Nanobody design against ribosomal silencing factor RsfS

Target, RsfS from Gammaproteobacteria: MKKDSGKLKKLIIKILDDLKIEEIVALDVKPLTSITDFMIIGTGRSSRHIQSAAEKLIDEARKQGYRHLTLESDKGLGWTLVDFNDAIVHLMLPEARQLYALEKLWGTEKK

Starting nanobody, numbered sequentially along the chain: EVQLVESGGGLVQPGGSLRLSCTASGMIAFFKSMGWYRQAPGNQRELAATIDYLGVTNYADSVKGRFTISRDKNTVYLQMNSLKPEDTAVYYCHLEKYARGGGTVDYWGQGTQVTVSS

The two are predicted to dock like this:
């Protein structure tokens, strides 16, 4: 059964926006890799906000028929990740987002 | 505190195949690259193959077309085909993990011996 990854991307962005995740960026990584279609990156206010947002995202996506594969969190890094297979969501504290700069790494340049 | 557990090394005839695996215990979801380096007696440790979080691979010229790196969650595999005596080395699993405060930290396995007898 074929899933529409563009539909998943739009749903995730809407849910994250409703959850007050800031500076949401979606990167189309299909030209770079086959592991996923989109990397979606957003900034949360706190570790609790990021964790709560990830959990609520998973619940809301499930209601629309999109099951996650994994949820990973590292409080020391200020970084939580949700893998939906066709999209991978990165929720980060502001300082983590600046330090690790995933958009520069995966947006337009291959290493 | 990530521990890397390697397996799959051994003795093989030229032209044979081996599959190395390396499983990271602990939290590795937030890494930059993972892969394999090798060291033959009397030589410096050199890159053999790496794979980043997105699955983008990098190979040493000496192994391109013969070795294939892949990743499944916390485990990275190195499929080694058409092995040559020159591939004889200790193969070390390597993890380049994002570190608190920026940058990365390197973790290394204890190494697994691959011997290709002529």
């Amino acid at each position: 059964m074929k899933k529409d990854s563009g539909k998943l991307k739009k749903l995730i962005i809407k849910i994250l926006d409703d959850l007050k995740i800031e500076e949401i960026v979606a990167l189309d990584v299909k030209p770079l890799t086959s592991i996923t279609d989109f990397m979606i990156i957003g900034t949360g206010r706190s570790s609790r906000h990021i964790q709560s947002a990830a959990e609520k995202l998973i619940d809301e996506a499930r209601k629309q028929g999109y099951r996650h594969l994994t949820l990973e969190s590292d409080k020391g890094l200020g970084w939580t990740l949700v893998d939906f297979n066709d999209a991978i969501v990165h929720l980060m504290l502001p300082e983590a987002r600046q330090l690790y700069a995933l958009e520069k790494l995966w947006g337009t340049e291959k290493k | 505190e990530v521990q890397l557990v390697e397996s799959g090394g051994g003795l093989v005839q030229p032209g044979g195949s081996l599959r190395l695996s390396c499983t990271a215990s602990g939290m590795i979801a937030f890494f930059k690259s993972m892969g394999w380096y090798r060291q033959a007696p009397g030589n410096q440790r050199e890159l053999a193959a790496t794979i980043d979080y997105l699955g983008v691979t990098n190979y040493a010229d000496s192994v391109k077309g013969r070795f294939t790196i892949s990743r499944d969650k916390n485990t990275v595999y190195l499929q080694m085909n058409s092995l040559k005596p020159e591939d004889t080395a200790v193969y070390y699993c390597h993890l380049e993990k994002y570190a608190r405060g920026g940058g990365t930290v390197d973790y290394w396995g204890q190494g697994t011996q691959v011997t290709v007898s002529s």

All structures and binding outcomes here are predictions from a modeled interface, not measurements.

1. The first replacement is Y53D in CDR2, where the binder's tyrosine lies against target M39, I88 and W106. It is predicted to be harmless but brings no gain, so the starting sequence remains the working design. The aspartate makes no lasting contact with the target, which suggests that the tyrosine's contacts contribute little.

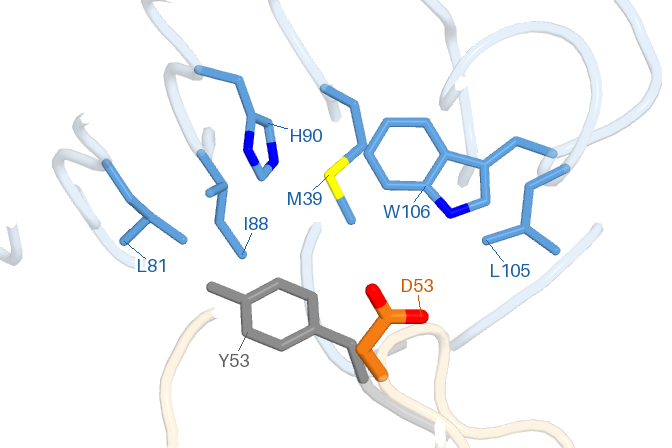
Y53D near target M39, L81, I88, H90, L105 and W106, with the old side chain in gray, the new one in orange and target residues in blue. Throughout, dashed lines are the polar contacts of just the one model drawn; the discussion ignores those that don't recur across predictions.

2. Y98W changes a CDR3 residue that rests against target W79 and Y100. The variant outperforms the working design in silico and takes its place. The tryptophan keeps both aromatic partners and also reaches target L105, while binder D52 gains contact with target W106 and binder Y53 leaves target M39. The larger ring probably covers this nonpolar patch more fully.

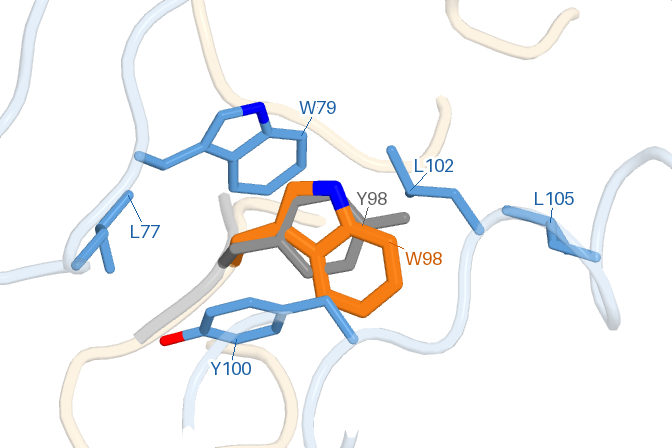
Y98W with target L77, W79, Y100, L102 and L105.

3. In CDR1, F30P replaces a phenylalanine that touches target E72, S73, D74, L77, W79 and L81. The replacement is predicted to be very harmful and is dropped. The model gives no reliable placement for this variant, so its contacts cannot be read. Proline removes the aromatic ring and restricts the backbone, and either effect could be responsible.

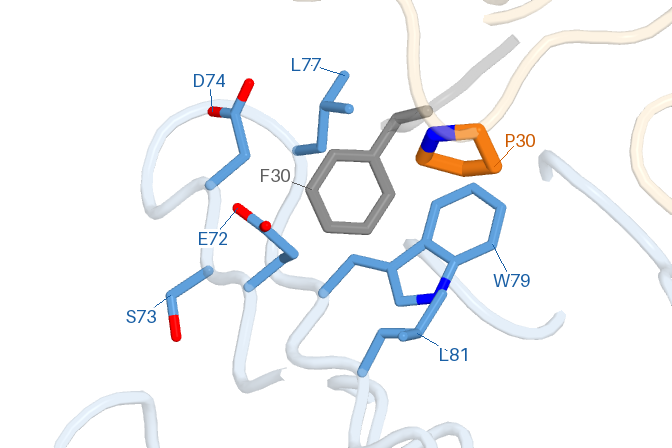
F30P laid onto the earlier design's pose, with target E72, S73, D74, L77, W79 and L81.

4. G103D puts an acidic side chain on a CDR3 glycine that only grazes target Y100. The prediction is essentially unchanged, and the glycine stays. The aspartate finds no stable partner, and binder W98 loses its contact with target L105. That contact alone may therefore not account for the benefit of tryptophan in step 2.

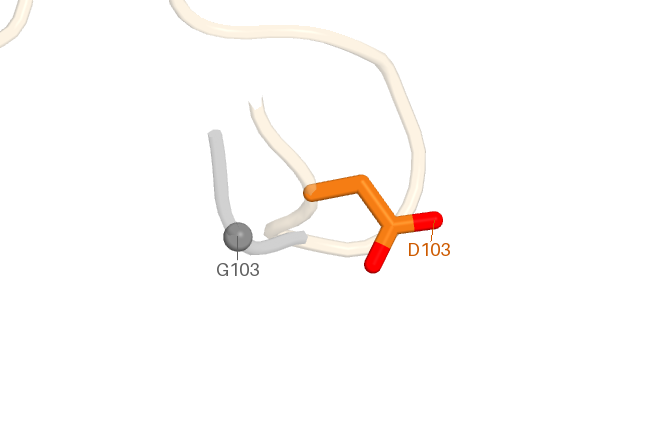
G103D, with no target residue near enough to be drawn.

5. I28G removes a CDR1 side chain that has no persistent contact with the target. This step is predicted to be very helpful, and G28 enters the working design. The glycine makes no lasting contact either, and the only other change is that binder Y53 no longer touches target L81. The contacts do not explain the gain, although glycine's flexibility might let the loop carrying binder F30 settle more easily.

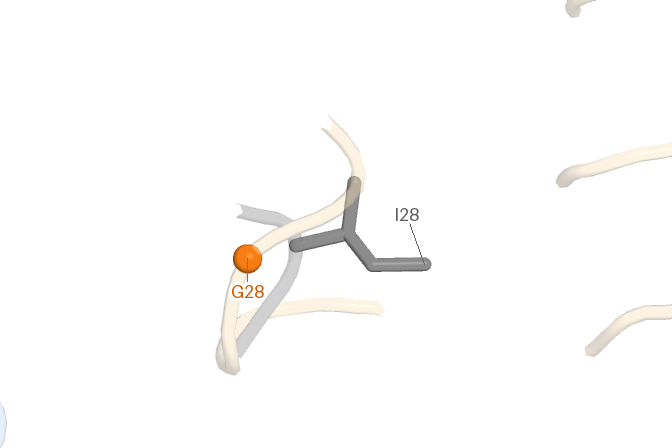
I28G, with no target residue within drawing range.

6. G102V adds a branched side chain to a CDR3 glycine that brushes target L99 and Y100. The variant is level with the working design in silico and is not kept. The valine only skims target L99, while binder W98 picks up target L102. The position appears too peripheral for a nonpolar group to add much.

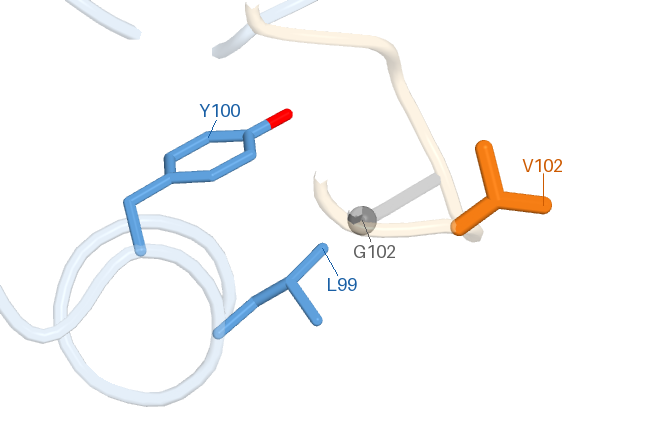
G102V beside target L99 and Y100.

7. L54M alters a CDR2 leucine that sits among target V29, T33, M39 and W106 and forms a backbone hydrogen bond to T33. It underperforms in silico, so the leucine is retained. Methionine preserves the hydrogen bond and the contacts with M39 and W106, but no longer fits against V29 and T33. Nearby, binder D52 loses target W106, binder Y53 leaves target I88, and binder Y53 and W98 both gain target L102. The branched leucine probably fills this hollow better than an equally nonpolar but linear side chain.

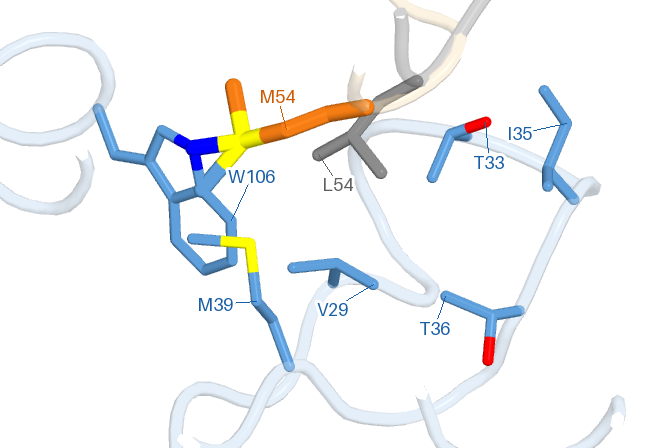
L54M with target V29, T33, I35, T36, M39 and W106.

8. D52S shortens a CDR2 residue that touches target W106 and hydrogen-bonds to it. The replacement is predicted to be harmless, without benefit, and is not carried forward. The serine bonds to target E109 instead. Binder V56 also reaches E109 and binder A29 gains a backbone hydrogen bond to target E72, whereas binder Y53 and L54 lose target I88 and V29, respectively. These gains and losses may roughly cancel.

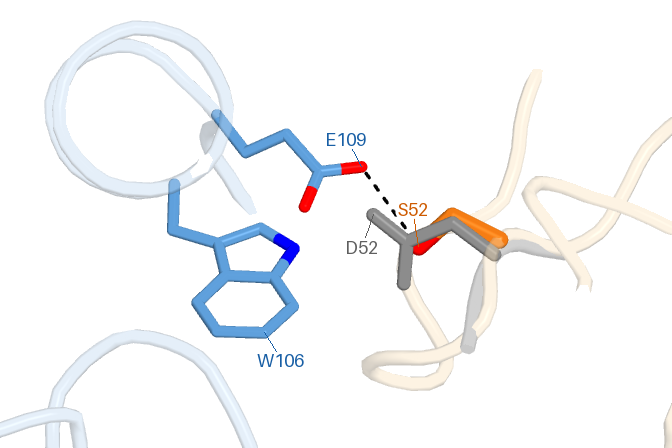
D52S with target W106 and E109.

9. F30M substitutes a flexible chain for the binder ring that lies between target E72, S73 and D74 and the nonpolar L77, W79 and L81. The variant underperforms by a wide margin in silico and is discarded. Methionine keeps most of these neighbors but trades target L81 for T80, and binder A29 adds a backbone hydrogen bond to target E72. Similar neighbors evidently do not ensure a similar fit: the flat ring, or its reach to L81, seems to matter.

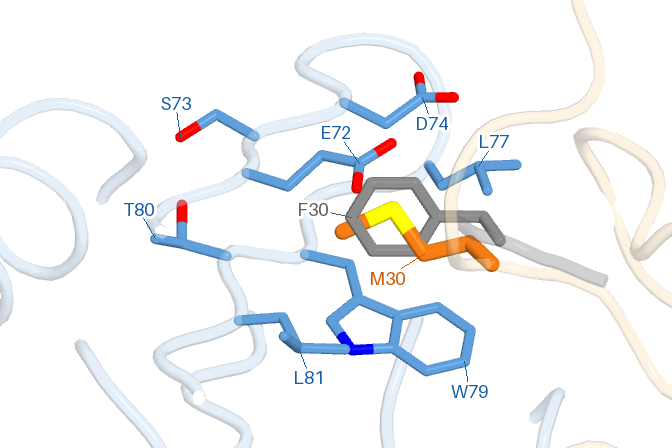
F30M with target E72, S73, D74, L77, W79, T80 and L81.

10. W98Y restores the original tyrosine where the binder's tryptophan meets target W79, Y100 and L105. The reversal is predicted to be harmful, and W98 stays. Tyrosine holds on to W79 and Y100 but falls short of L105. This agrees with step 2 and suggests that the larger ring is still useful with G28 in place.

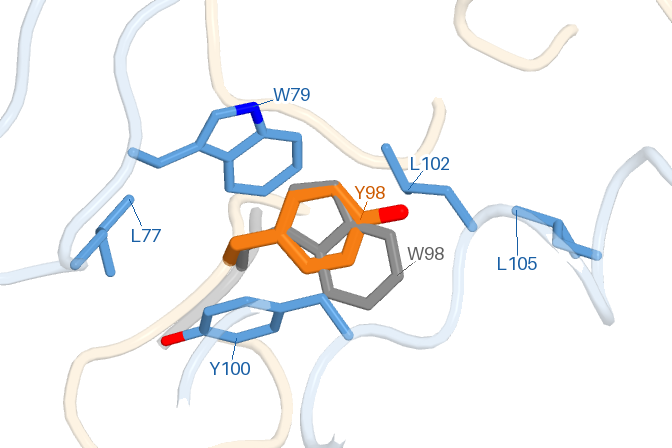
W98Y with target L77, W79, Y100, L102 and L105.

11. K32A trims a CDR1 lysine that leans on target L105. In silico the variant underperforms the working design, which is left as it is. Alanine has no lasting contact with the target, and a renewed contact between binder Y53 and target L81 does not compensate. The lysine's long aliphatic stem probably helps to cover L105.

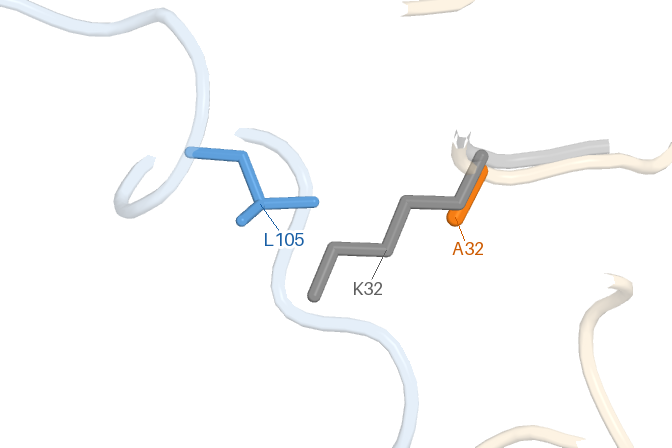
K32A beside target L105.

12. F30G deletes the binder side chain that contacts target E72, S73, D74, L77, W79 and L81. It is predicted to be severely harmful and is rejected. As with proline, the complex cannot be modeled with confidence. Glycine and proline have opposite effects on backbone freedom, so the missing ring is the likelier common cause.

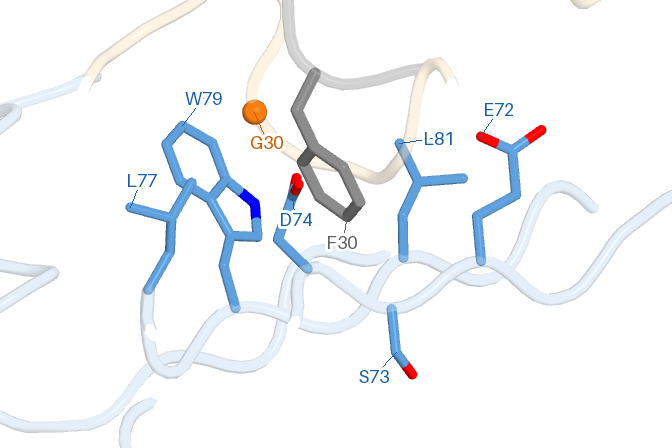
F30G with target E72, S73, D74, L77, W79 and L81.

13. G102R places a long, positively charged side chain where the binder's glycine lightly touches target L99 and Y100. The predicted effect is neutral, and the working design is unchanged. Arginine forms no stable contact, and binder W98 again picks up target L102. Since valine and arginine fare alike, side chains here probably face mostly toward solvent.

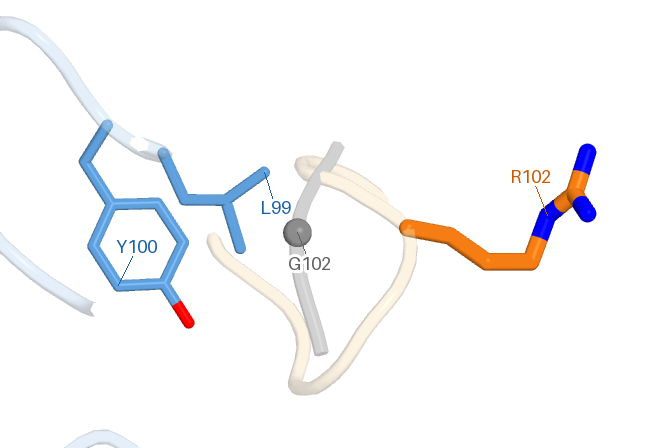
G102R beside target L99 and Y100.

14. D52M exchanges the binder aspartate that touches and hydrogen-bonds to target W106 for a nonpolar residue. The replacement is predicted to be helpful and joins the working design. Methionine gives up the hydrogen bond but lies against both target L105 and W106, while binder Y53 loses W106. Serine also removed the charge and brought no gain, so the benefit probably comes from added hydrophobic contact with this target helix.

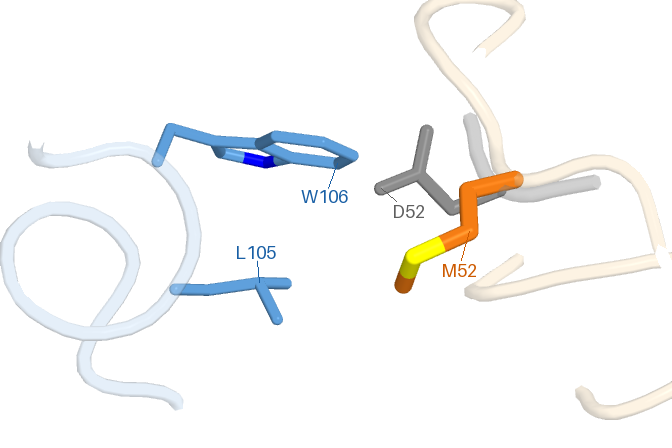
D52M with target L105 and W106.

15. L54Y introduces an aromatic ring where the binder's leucine contacts target V29, T33, M39 and W106. The variant underperforms heavily in silico and is set aside. Tyrosine keeps the backbone hydrogen bond to T33 and the contact with W106, and it now touches target L105 and bonds to its backbone. The close fit against V29, T33 and M39 is gone, however, and binder K32 and M52 lose target L105 and W106, respectively. The ring seems too large for the hollow and may displace its neighbors.

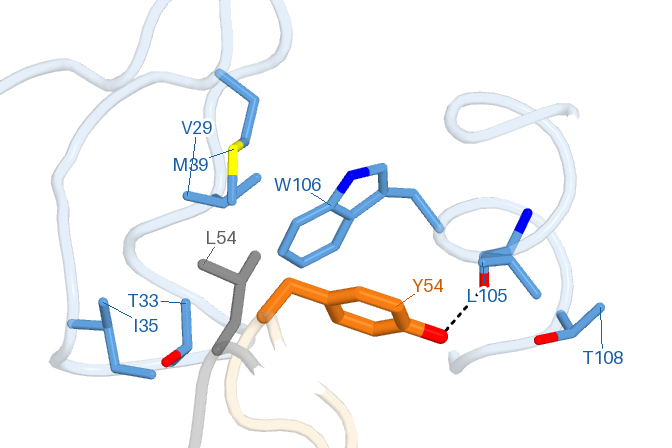
L54Y with target V29, T33, I35, M39, L105, W106 and T108.

16. L54N puts a polar residue of similar size in place of the same leucine, amid target V29, T33, M39 and W106. This step is predicted to be very harmful, and L54 remains. Asparagine touches only W106 and lacks the backbone hydrogen bond to T33. Binder M52 loses target W106, while binder Y53 gains target M39 and L102. Together with steps 7 and 15, this suggests that the site needs both the shape and the nonpolar character of leucine.

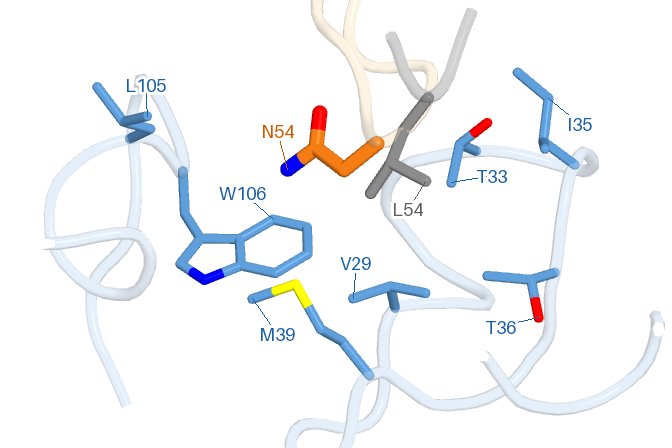
L54N with target V29, T33, I35, T36, M39, L105 and W106.

17. F30L sets a branched aliphatic residue where the binder's ring meets target E72, S73, D74, L77, W79 and L81. It underperforms in silico and is not adopted. Leucine retains E72, L77, W79 and L81 but misses S73 and D74, and binder A29 swaps its packing against target E72 for a backbone hydrogen bond. The penalty is milder than for the other replacements of F30, perhaps because leucine still reaches the whole nonpolar side of the site, including L81.

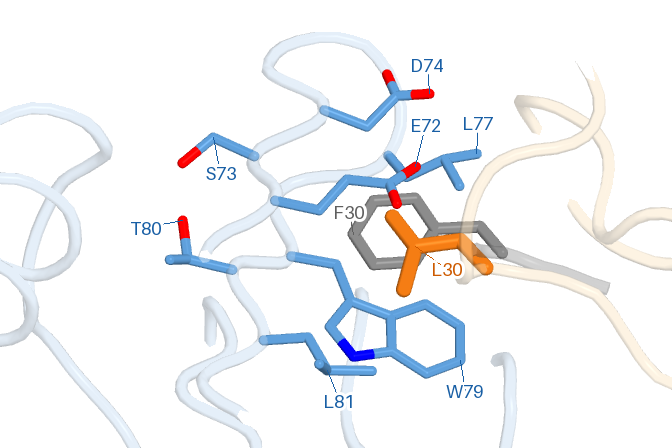
F30L with target E72, S73, D74, L77, W79, T80 and L81.

18. A99V enlarges a CDR3 alanine whose backbone hydrogen-bonds to target Y100. The replacement is predicted to be very harmful, so the alanine is kept. The hydrogen bond persists, and the contacts offer no explanation for the loss. A beta-branched side chain may crowd or strain the loop next to binder W98.

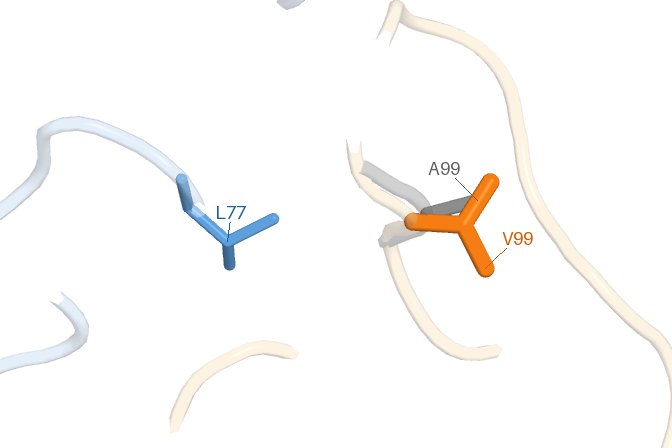
A99V near target L77.

The best design overall is the working design from step 14, which carries I28G/D52M/Y98W. It far outperforms the starting nanobody in silico, and its interface is modeled with confidence.

Final nanobody: EVQLVESGGGLVQPGGSLRLSCTASGMGAFFKSMGWYRQAPGNQRELAATIMYLGVTNYADSVKGRFTISRDKNTVYLQMNSLKPEDTAVYYCHLEKWARGGGTVDYWGQGTQVTVSS

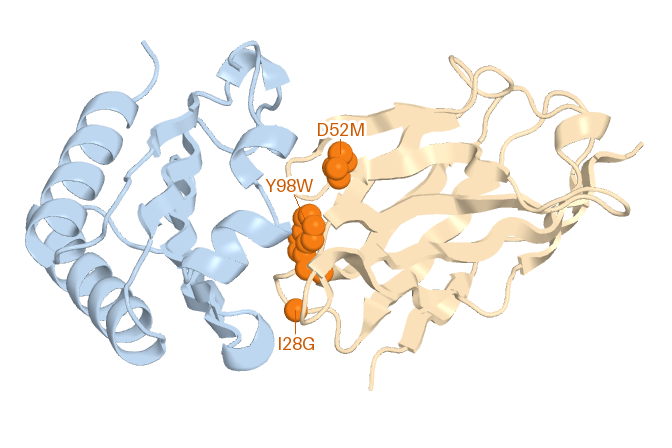
The final complex, with the target in pale blue, the binder in pale orange and the side chains that differ from the start as orange spheres.

Against RsfS, the predictions favor closely fitted nonpolar side chains from all three binder loops. Binder position 30 calls for phenylalanine, spanning target E72 to D74 as well as L77, W79 and L81. Position 54 calls for leucine, set among target V29, T33, M39 and W106 with its backbone bonded to T33. Tryptophan is preferred at 98, against target W79, Y100 and L105, and methionine at 52, against target L105 and W106. Binder K32 helps to cover L105.

Small residues are favored at two binder positions next to these anchors, glycine at 28 and alanine at 99, for reasons the contacts do not reveal. Binder positions 53, 102 and 103 accept the replacements tried but gain nothing from them. The predictions argue against removing the ring at 30, making 54 linear, bulky or polar, cutting back 32 or 98, and putting valine at 99. In these models, new hydrogen bonds nearby do not make up for a poorer fit at 30 or 54.